# Shaping a nanobody against a STAS domain protein

The target, a STAS domain-containing protein from Edaphobacter: MSFRIERLVSEENAIVFIVCGRLDSECLNTLKELIEAEDAKIVLDLSEVTLAGREAATSLAGGDFKGIELRNCPAFLRGWIDTEQERITP

The starting nanobody: QVQLVESGGGSVQAGGSLRLSCAASGSTSSILTAGWFRQAPGKEREGVAALNIPLGITYYADSVKGRFTVSLDNAKNTVYLQMNSLKPEDTALYYCAAVELVLADPLDPRLYSYWGQGTQVTVSA

The predicted pose of the binder on its target:
């Protein structure tokens, strides 16, 4: 299984990365590099994510992607991220 | 590597109950989803029940909701399928499966990496 990342410019000139398929460590690393190359507000659209690896929740909850707007996160992943955030803030 | 061994299959009359066990060994701490699948003669393998391990969320095929229950004993690395009110239509070879991912569709057998050999369940009228 693989991933695909699509890049869009929104009406507000934010960069939207649409993540498709597998949200694993390779995908997260690629996203980090893409985000670092941009000089603009970043949004991650997760509507097309179908499966996720062990590090996805921790990275999105409080890791390298903390503070980046997440859009359309699927329920199976949103619940995991929320649980991870609660562990960080007892 | 993860190894899965099913047990608990057998023959029972309609309305009866069975409990299947799936014992896991190897690098089991990496497993994030476990599932039960079945295949009747002449049919495709289908998802029966699955468990999202990080959140404890369970999933069931419509045909088994209210009758089957999937559960996990972490201490024994064992996943169970409690099957109640069994019907002849439940007759099949039942497989345990596992994968190192959380899944949007955990009843899709094509997404799983590790499989047991299967245990036969036969329900007579």
């Amino acid at each position: 299984m693989s991933f695909r990342i699509e890049r869009l410019v929104s009406e507000e000139n934010a960069i939207v990365f649409i993540v498709c398929g597998r949200l694993d460590s390779e995908c997260l690393n690629t996203l980090k590099e893409l985000i670092e190359a941009e000089d603009a507000k970043i949004v991650l659209d997760l509507s097309e994510v179908t499966l996720a690896g062990r590090e996805a929740a921790t990275s999105l909850a409080g890791g390298d992607f903390k503070g980046i707007e997440l859009r359309n996160c699927p329920a199976f992943l949103r619940g995991w991220i929320d649980t991870e955030q609660e562990r960080i803030t007892p | 590597q993860v190894q899965l061994v099913e047990s608990g299959g057998g023959s029972v009359q309609a309305g009866g109950s069975l409990r299947l066990s799936c014992a896991a060994s190897g690098s089991t701490s990496s497993i994030l989803t476990a599932g039960w699948f079945r295949q009747a003669p002449g049919k495709e393998r289908e998802g029966v029940a699955a468990l999202n391990i990080p959140l404890g969320i369970t999933y069931y095929a419509d045909s088994v909701k209210g009758r089957f229950t999937v559960s996990l004993d972490n201490a024994k690395n064992t996943v169970y399928l409690q099957m109640n009110s069994l019907k002849p239509e439940d007759t099949a070879l039942y497989y345990c499966a596992a994968v190192e991912l959380v899944l949007a569709d955990p009843l899709d057998p094509r997404l799983y990496s590790y499989w047991g050999q299967g245990t036969q369940v036969t329900v007579s009228a």

The site combined a loop region of the target, including R22 and S47 to G53, with helical residues such as R54, F76 and W80. The binder's CDR3 loop lay along it, with V102 and A104 forming backbone-to-backbone hydrogen bonds to target A52 and T50. Binder L32 in CDR1 and P54 and L55 in CDR2 gathered around target W80.

All structures and outcomes here were predicted by computation, and none was measured. Residues are numbered sequentially along each chain, without an antibody numbering scheme. Each design was made from, and compared with, the best one so far, called the template.

## The aromatic surface at target F76 and W80

P54W, in CDR2, scored below the starting template. Proline had rested against target W80, whereas the tryptophan design could not be placed reliably. The larger ring may have been hard to accommodate.

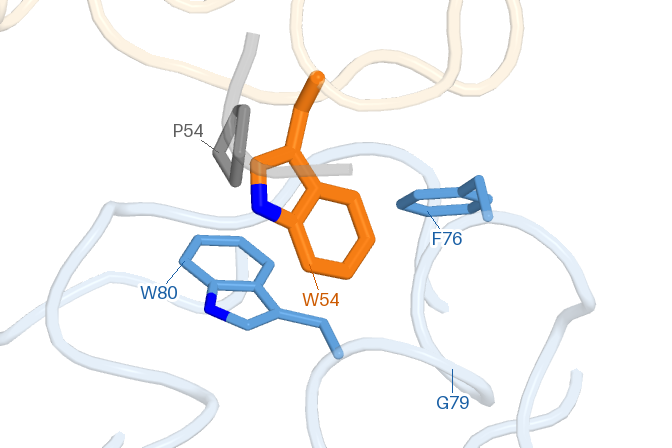
P54W beside target F76, G79 and W80, with the old side chain gray, the new one orange and target residues blue. The close-ups each come from a single predicted structure, whose polar contacts are dashed; only those that persist from model to model count as bonds in the text.

V102A, in CDR3, scored about level with the template and was not kept. Alanine retained the backbone bond to target A52 and contact with F76 and W80. Packing against A52 was lost, while binder L111 gained contact with target L51.

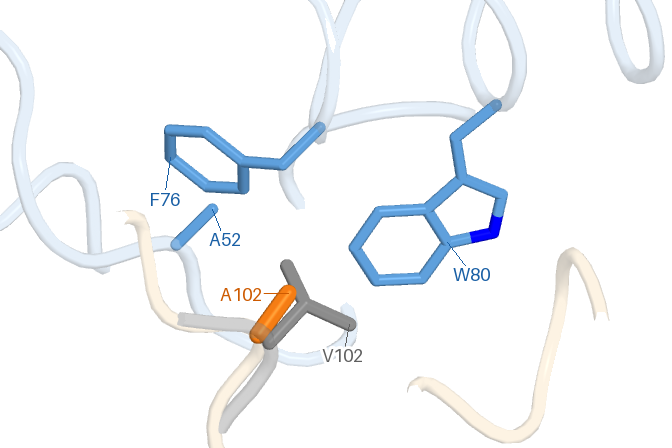
V102A with target A52, F76 and W80.

L55T+V102L+A104R scored far above the template and replaced it. Binder T55 still touched target G79 and W80, and L102 traded packing on target A52 for L77. R104 kept alanine's contacts and added a hydrogen bond to the backbone of target S47, a reach that suits arginine's long, hydrogen-donating side chain. Binder N52 also gained a bond to the backbone of target F76. With the mutations arriving together, none could be credited alone.

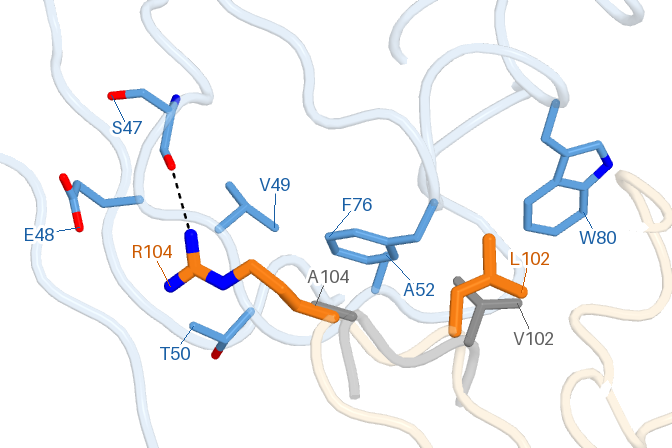
V102L and A104R with target S47, T50, A52, F76 and W80.

P54E scored far below this new template. Glutamate stayed against target W80 and formed a salt bridge with target R54, but binder N52 lost its bond to F76 and binder L103 its packing on L51. Those losses may have outweighed the charge pair.

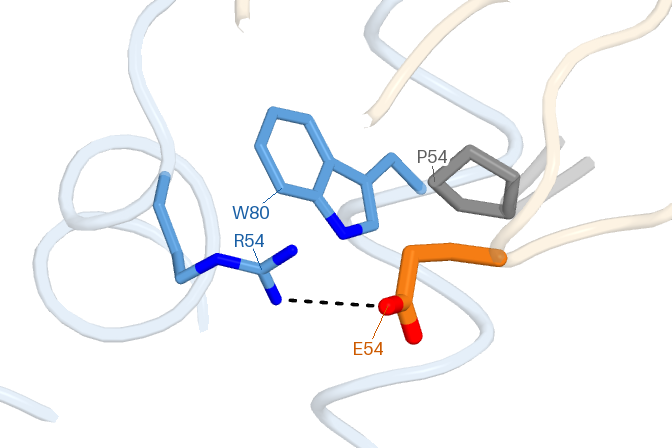
P54E with target R54 and W80.

## The target loop around T50 and its flanks

The design with S29N+E100Q+L103F+R104H scored far below the template. It yielded no dependable model of the complex, so its contacts were unknown. Binder S29 had bonded to target R54, E100 had grazed G53, and L103 had lain against L51. Histidine might have been too short to reach target S47 as R104 did, but that effect was not isolated.

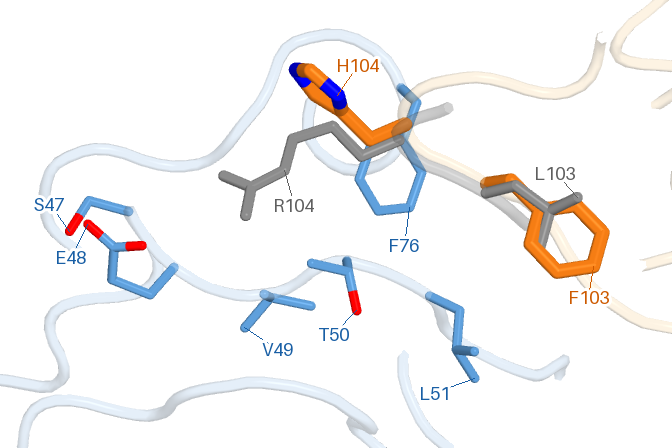
R104H and L103F with target S47, T50, L51 and F76.

I31Y+Y59P+L101M+L102F also scored far below the template. Binder M101 extended its packing to target A52 and G53, F102 kept leucine's partners, and Y31 remained peripheral. The N52 bond to target F76 disappeared, as did the faint contact from position 59, where proline could have disturbed the binder's backbone. A wider footprint at 101 did not ensure a better design.

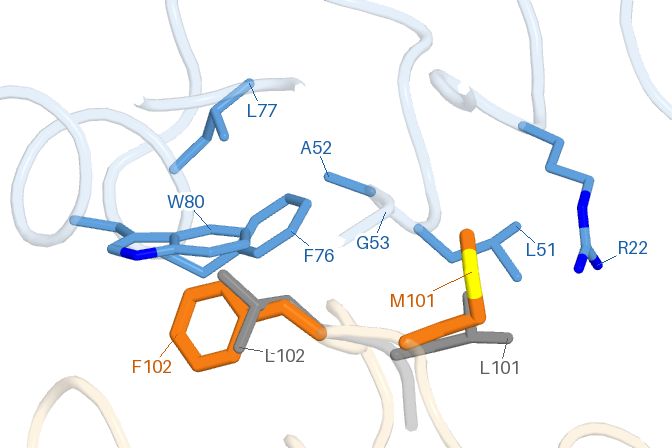
L102F and L101M with target R22, L51, A52, F76 and W80.

With P54A+L101E+L103F, the design scored far below the template and had no trustworthy placement. The replaced residues had covered target W80, R22 and L51. Putting a charge beside nonpolar L51 was one plausible cost, though inseparable from the other mutations.

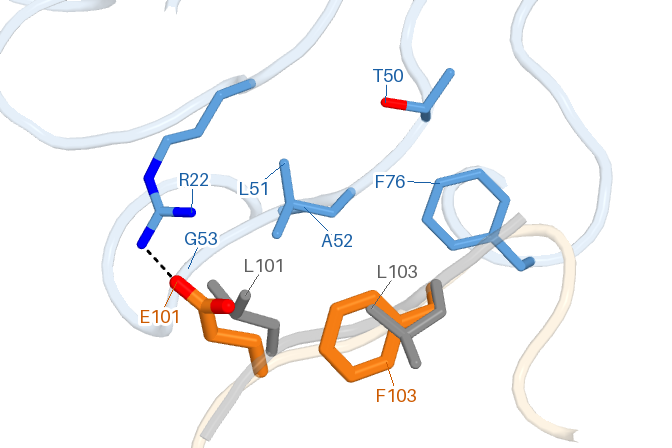
L101E and L103F with target R22, T50, L51 and F76.

## The rim met by CDR1 and CDR2

L32V+T55L+I57N scored far below the template. The shorter V32 still met target W80 but no longer reached R54. Binder L55 had the same partners as threonine, and N57 lost a marginal contact with target A75. Hydrogen bonds from binder S29 and N52 also vanished, suggesting a looser fit along this rim.

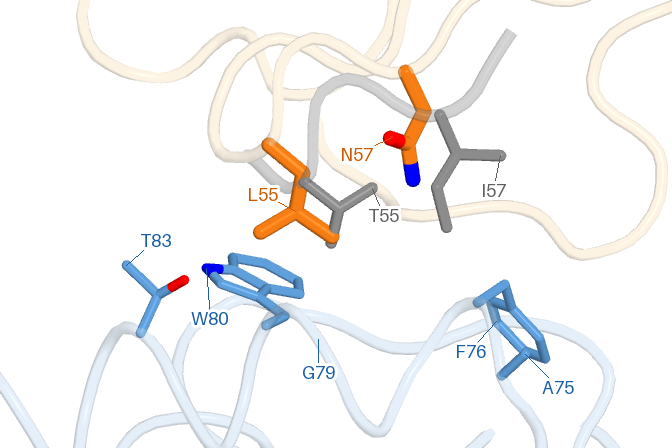
T55L and I57N with target A75, G79, W80 and T83.

S30D+T55L+I57T+S113D scored above the template and took its place. Binder L55 again lay against target G79 and W80, and L111 gained contact with target L51. However, D30 lost serine's bond to target R54, binder R104 lost its bond to S47, and neither T57 nor D113 engaged the target consistently. The contacts did not clearly explain the gain. Since T55L appeared in both this design and the preceding one, it could not alone account for their opposite outcomes.

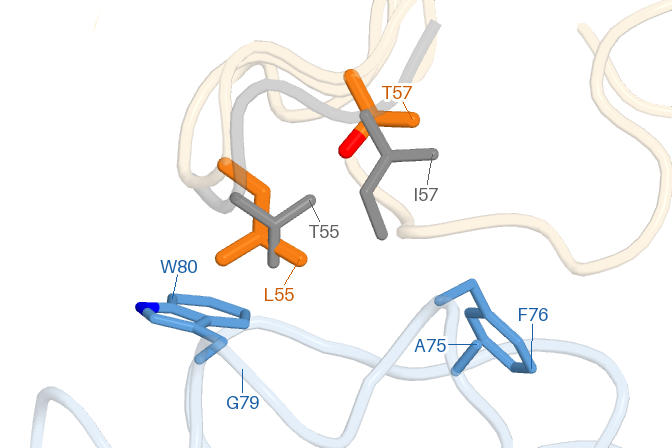
T55L and I57T with target A75, F76, G79 and W80.

## CDR3 between target L51 and W80

L101F+L102P+R104G scored far below the updated template, and no convincing complex emerged. Proline lacks a backbone amide hydrogen, so it may have broken the pairing with target A52. Glycine removed the side chain that had rested on target T50 and F76, while phenylalanine added bulk at the position facing R22 and L51.

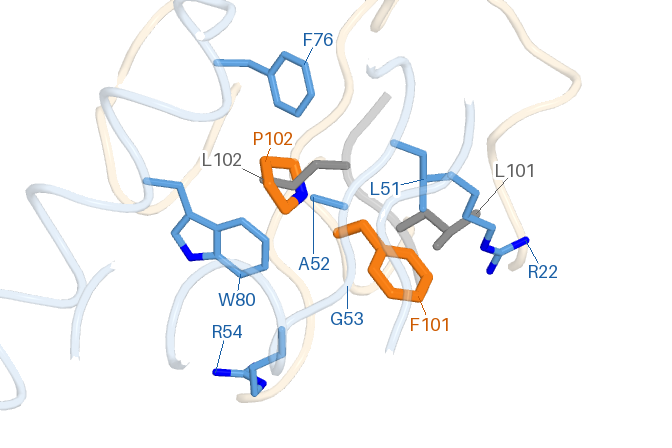
L102P and L101F with target R22, L51, A52, F76 and W80.

On its own, L102F scored far below the template. Leucine had fitted among target F76, L77 and W80, but with phenylalanine the binder's position became uncertain. This single mutation suggested that the space was poorly suited to a large, rigid ring.

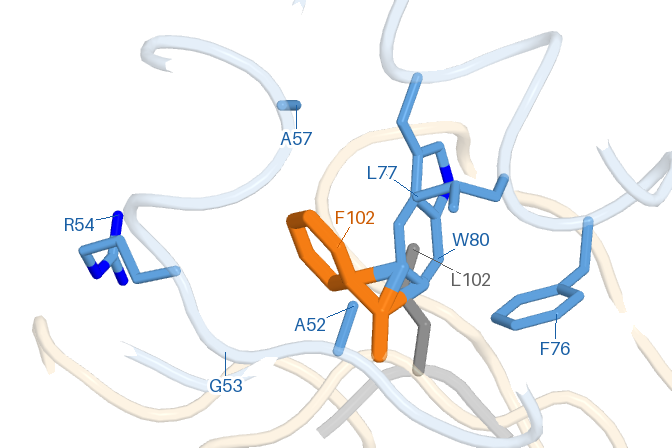
L102F with target A52, F76, L77 and W80.

The combination L32W+L101Y+L102M scored far below the template as well. Binder W32 kept its partners, but Y101 lost target R22 while gaining A52 and G53, and M102 lost L77. Although binder R104 gained bonds to the backbone of target S47 and V49, binder N52, P54 and L111 all lost contacts. The bulkier residues may have shifted the loops.

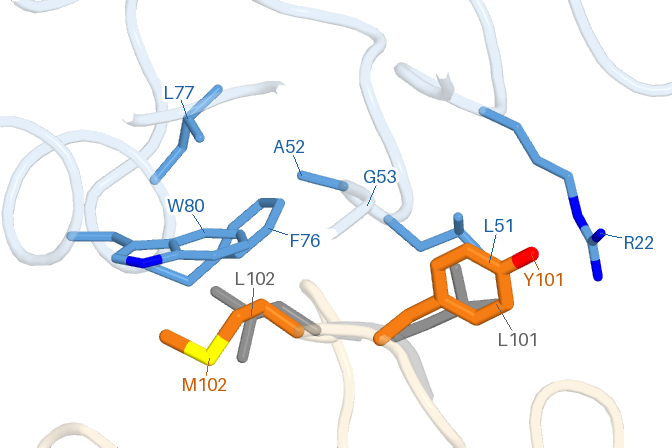
L102M and L101Y with target R22, L51, F76, L77 and W80.

L103A scored above the template and was carried forward. Leucine by then only brushed target T50, L51 and F76, and alanine did likewise. The gains lay next door: binder L101 added packing on target A52, and R104 bonded to the backbone of S47 and V49. Trimming the side chain possibly let CDR3 settle more favorably, despite lost contacts between binder L32, N52 and L55 and target R54, F76 and G79, respectively.

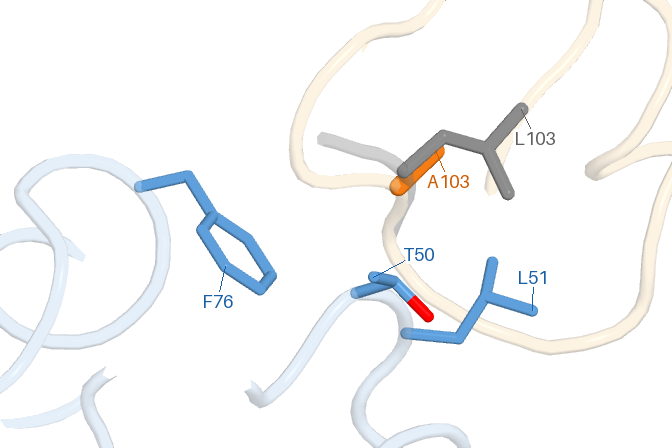
L103A with target T50, L51 and F76.

## The charged edges at target R22 and R54

A34V+L101E+L102F+D113E scored far below the template. Binder D113 had by this stage formed a salt bridge with target R22. E101 took over that pairing, while E113 and V34 made no lasting contact. F102 kept leucine's partners, and several rim contacts returned, so the contacts offered little explanation. The earlier single mutation made L102F a likely contributor.

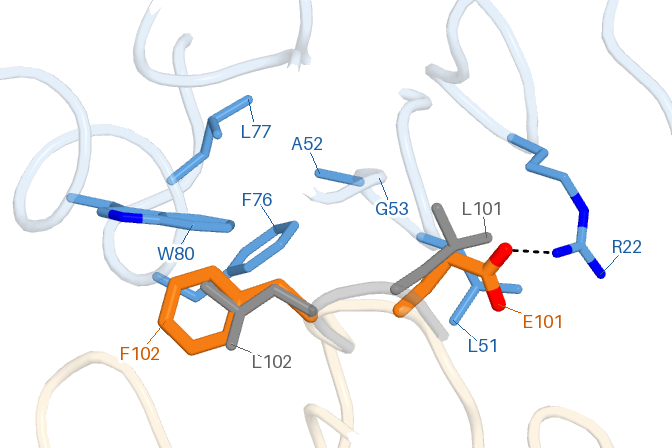
L102F and L101E with target R22, L51, A52, F76 and W80.

P54E, repeated on this template, scored about the same as it and was not adopted. Glutamate again touched target W80 and paired with target R54, but also lay near the like charge of target E84, which may have offset the attraction. The contrast with its earlier result showed that a mutation's effect could depend on the surrounding sequence.

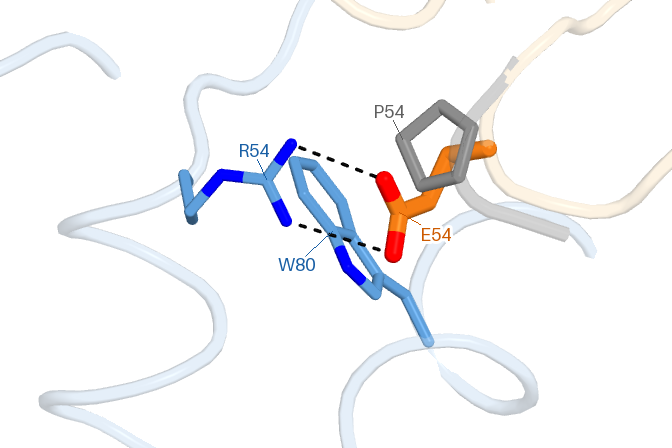
P54E beside target R54 and W80.

## The space between target A52, F76 and W80

L102V scored above the template and succeeded it, restoring the starting residue. Both leucine and valine made the backbone bond to target A52 and touched F76 and W80. The contacts did not distinguish them, though the more compact valine may have fitted with less strain.

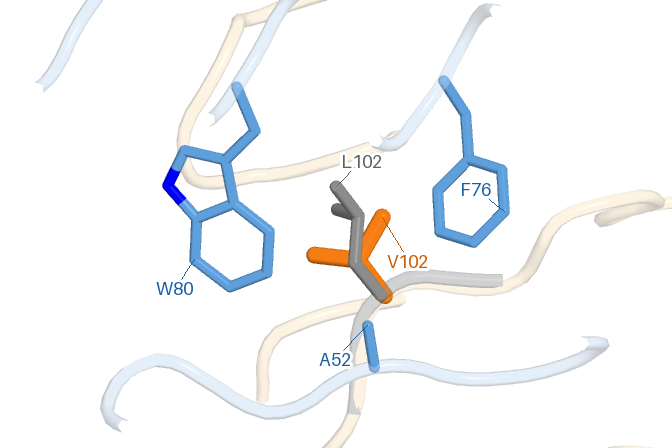
L102V with target A52, F76 and W80.

V102I scored below that template. Isoleucine preserved the same bond and packing partners, yet it carries an extra carbon. A limit on size was a reasonable inference, consistent with alanine being tolerated and phenylalanine faring poorly.

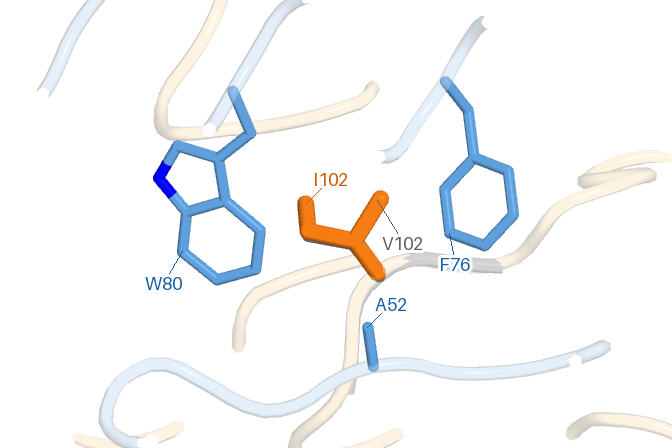
V102I with target A52, F76 and W80.

## The whole interface

The best design carried S30D+I57T+L103A+A104R+S113D, with positions 55 and 102 back at their original residues. It scored far above the starting nanobody, and its interface was predicted with confidence.

Its sequence: QVQLVESGGGSVQAGGSLRLSCAASGSTSDILTAGWFRQAPGKEREGVAALNIPLGTTYYADSVKGRFTVSLDNAKNTVYLQMNSLKPEDTALYYCAAVELVARDPLDPRLYDYWGQGTQVTVSA

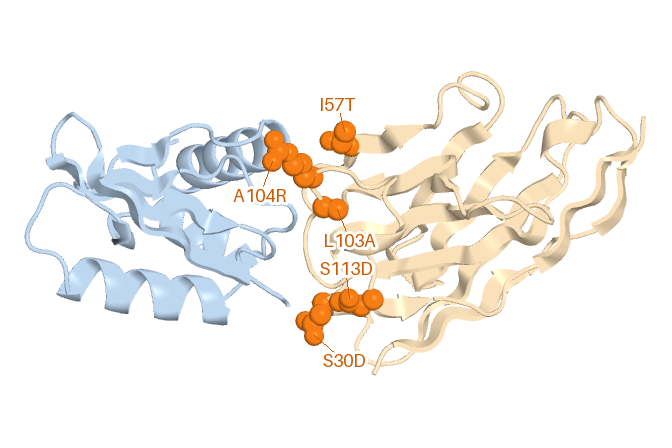
The final complex, with the target pale blue, the binder pale orange and side chains that differ from the start as orange spheres.

The predictions favored a CDR3 whose backbone paired with target A52 and T50 through binder positions 102 and 104. Position 102 suited a compact nonpolar residue, valine, against target F76 and W80, and position 103 did better with alanine than leucine. Arginine at 104 reached the backbone of target S47 and V49, leucine at 101 covered R22, L51 and A52, and aspartate at 113 paired with R22, although none of these choices was tested alone. Nonpolar binder residues completed the interface, with L32, P54 and L55 around target W80, and V99 and L111 on target L51.

The predictions disfavored tryptophan at binder position 54 and side chains larger than valine at 102, especially phenylalanine. Every design that replaced L101 or R104 scored far below its template, though always with other mutations present. Glutamates at 54 and 101 could form salt bridges without improving a design, so the modelled preference was for closely fitted nonpolar packing around intact backbone hydrogen bonds.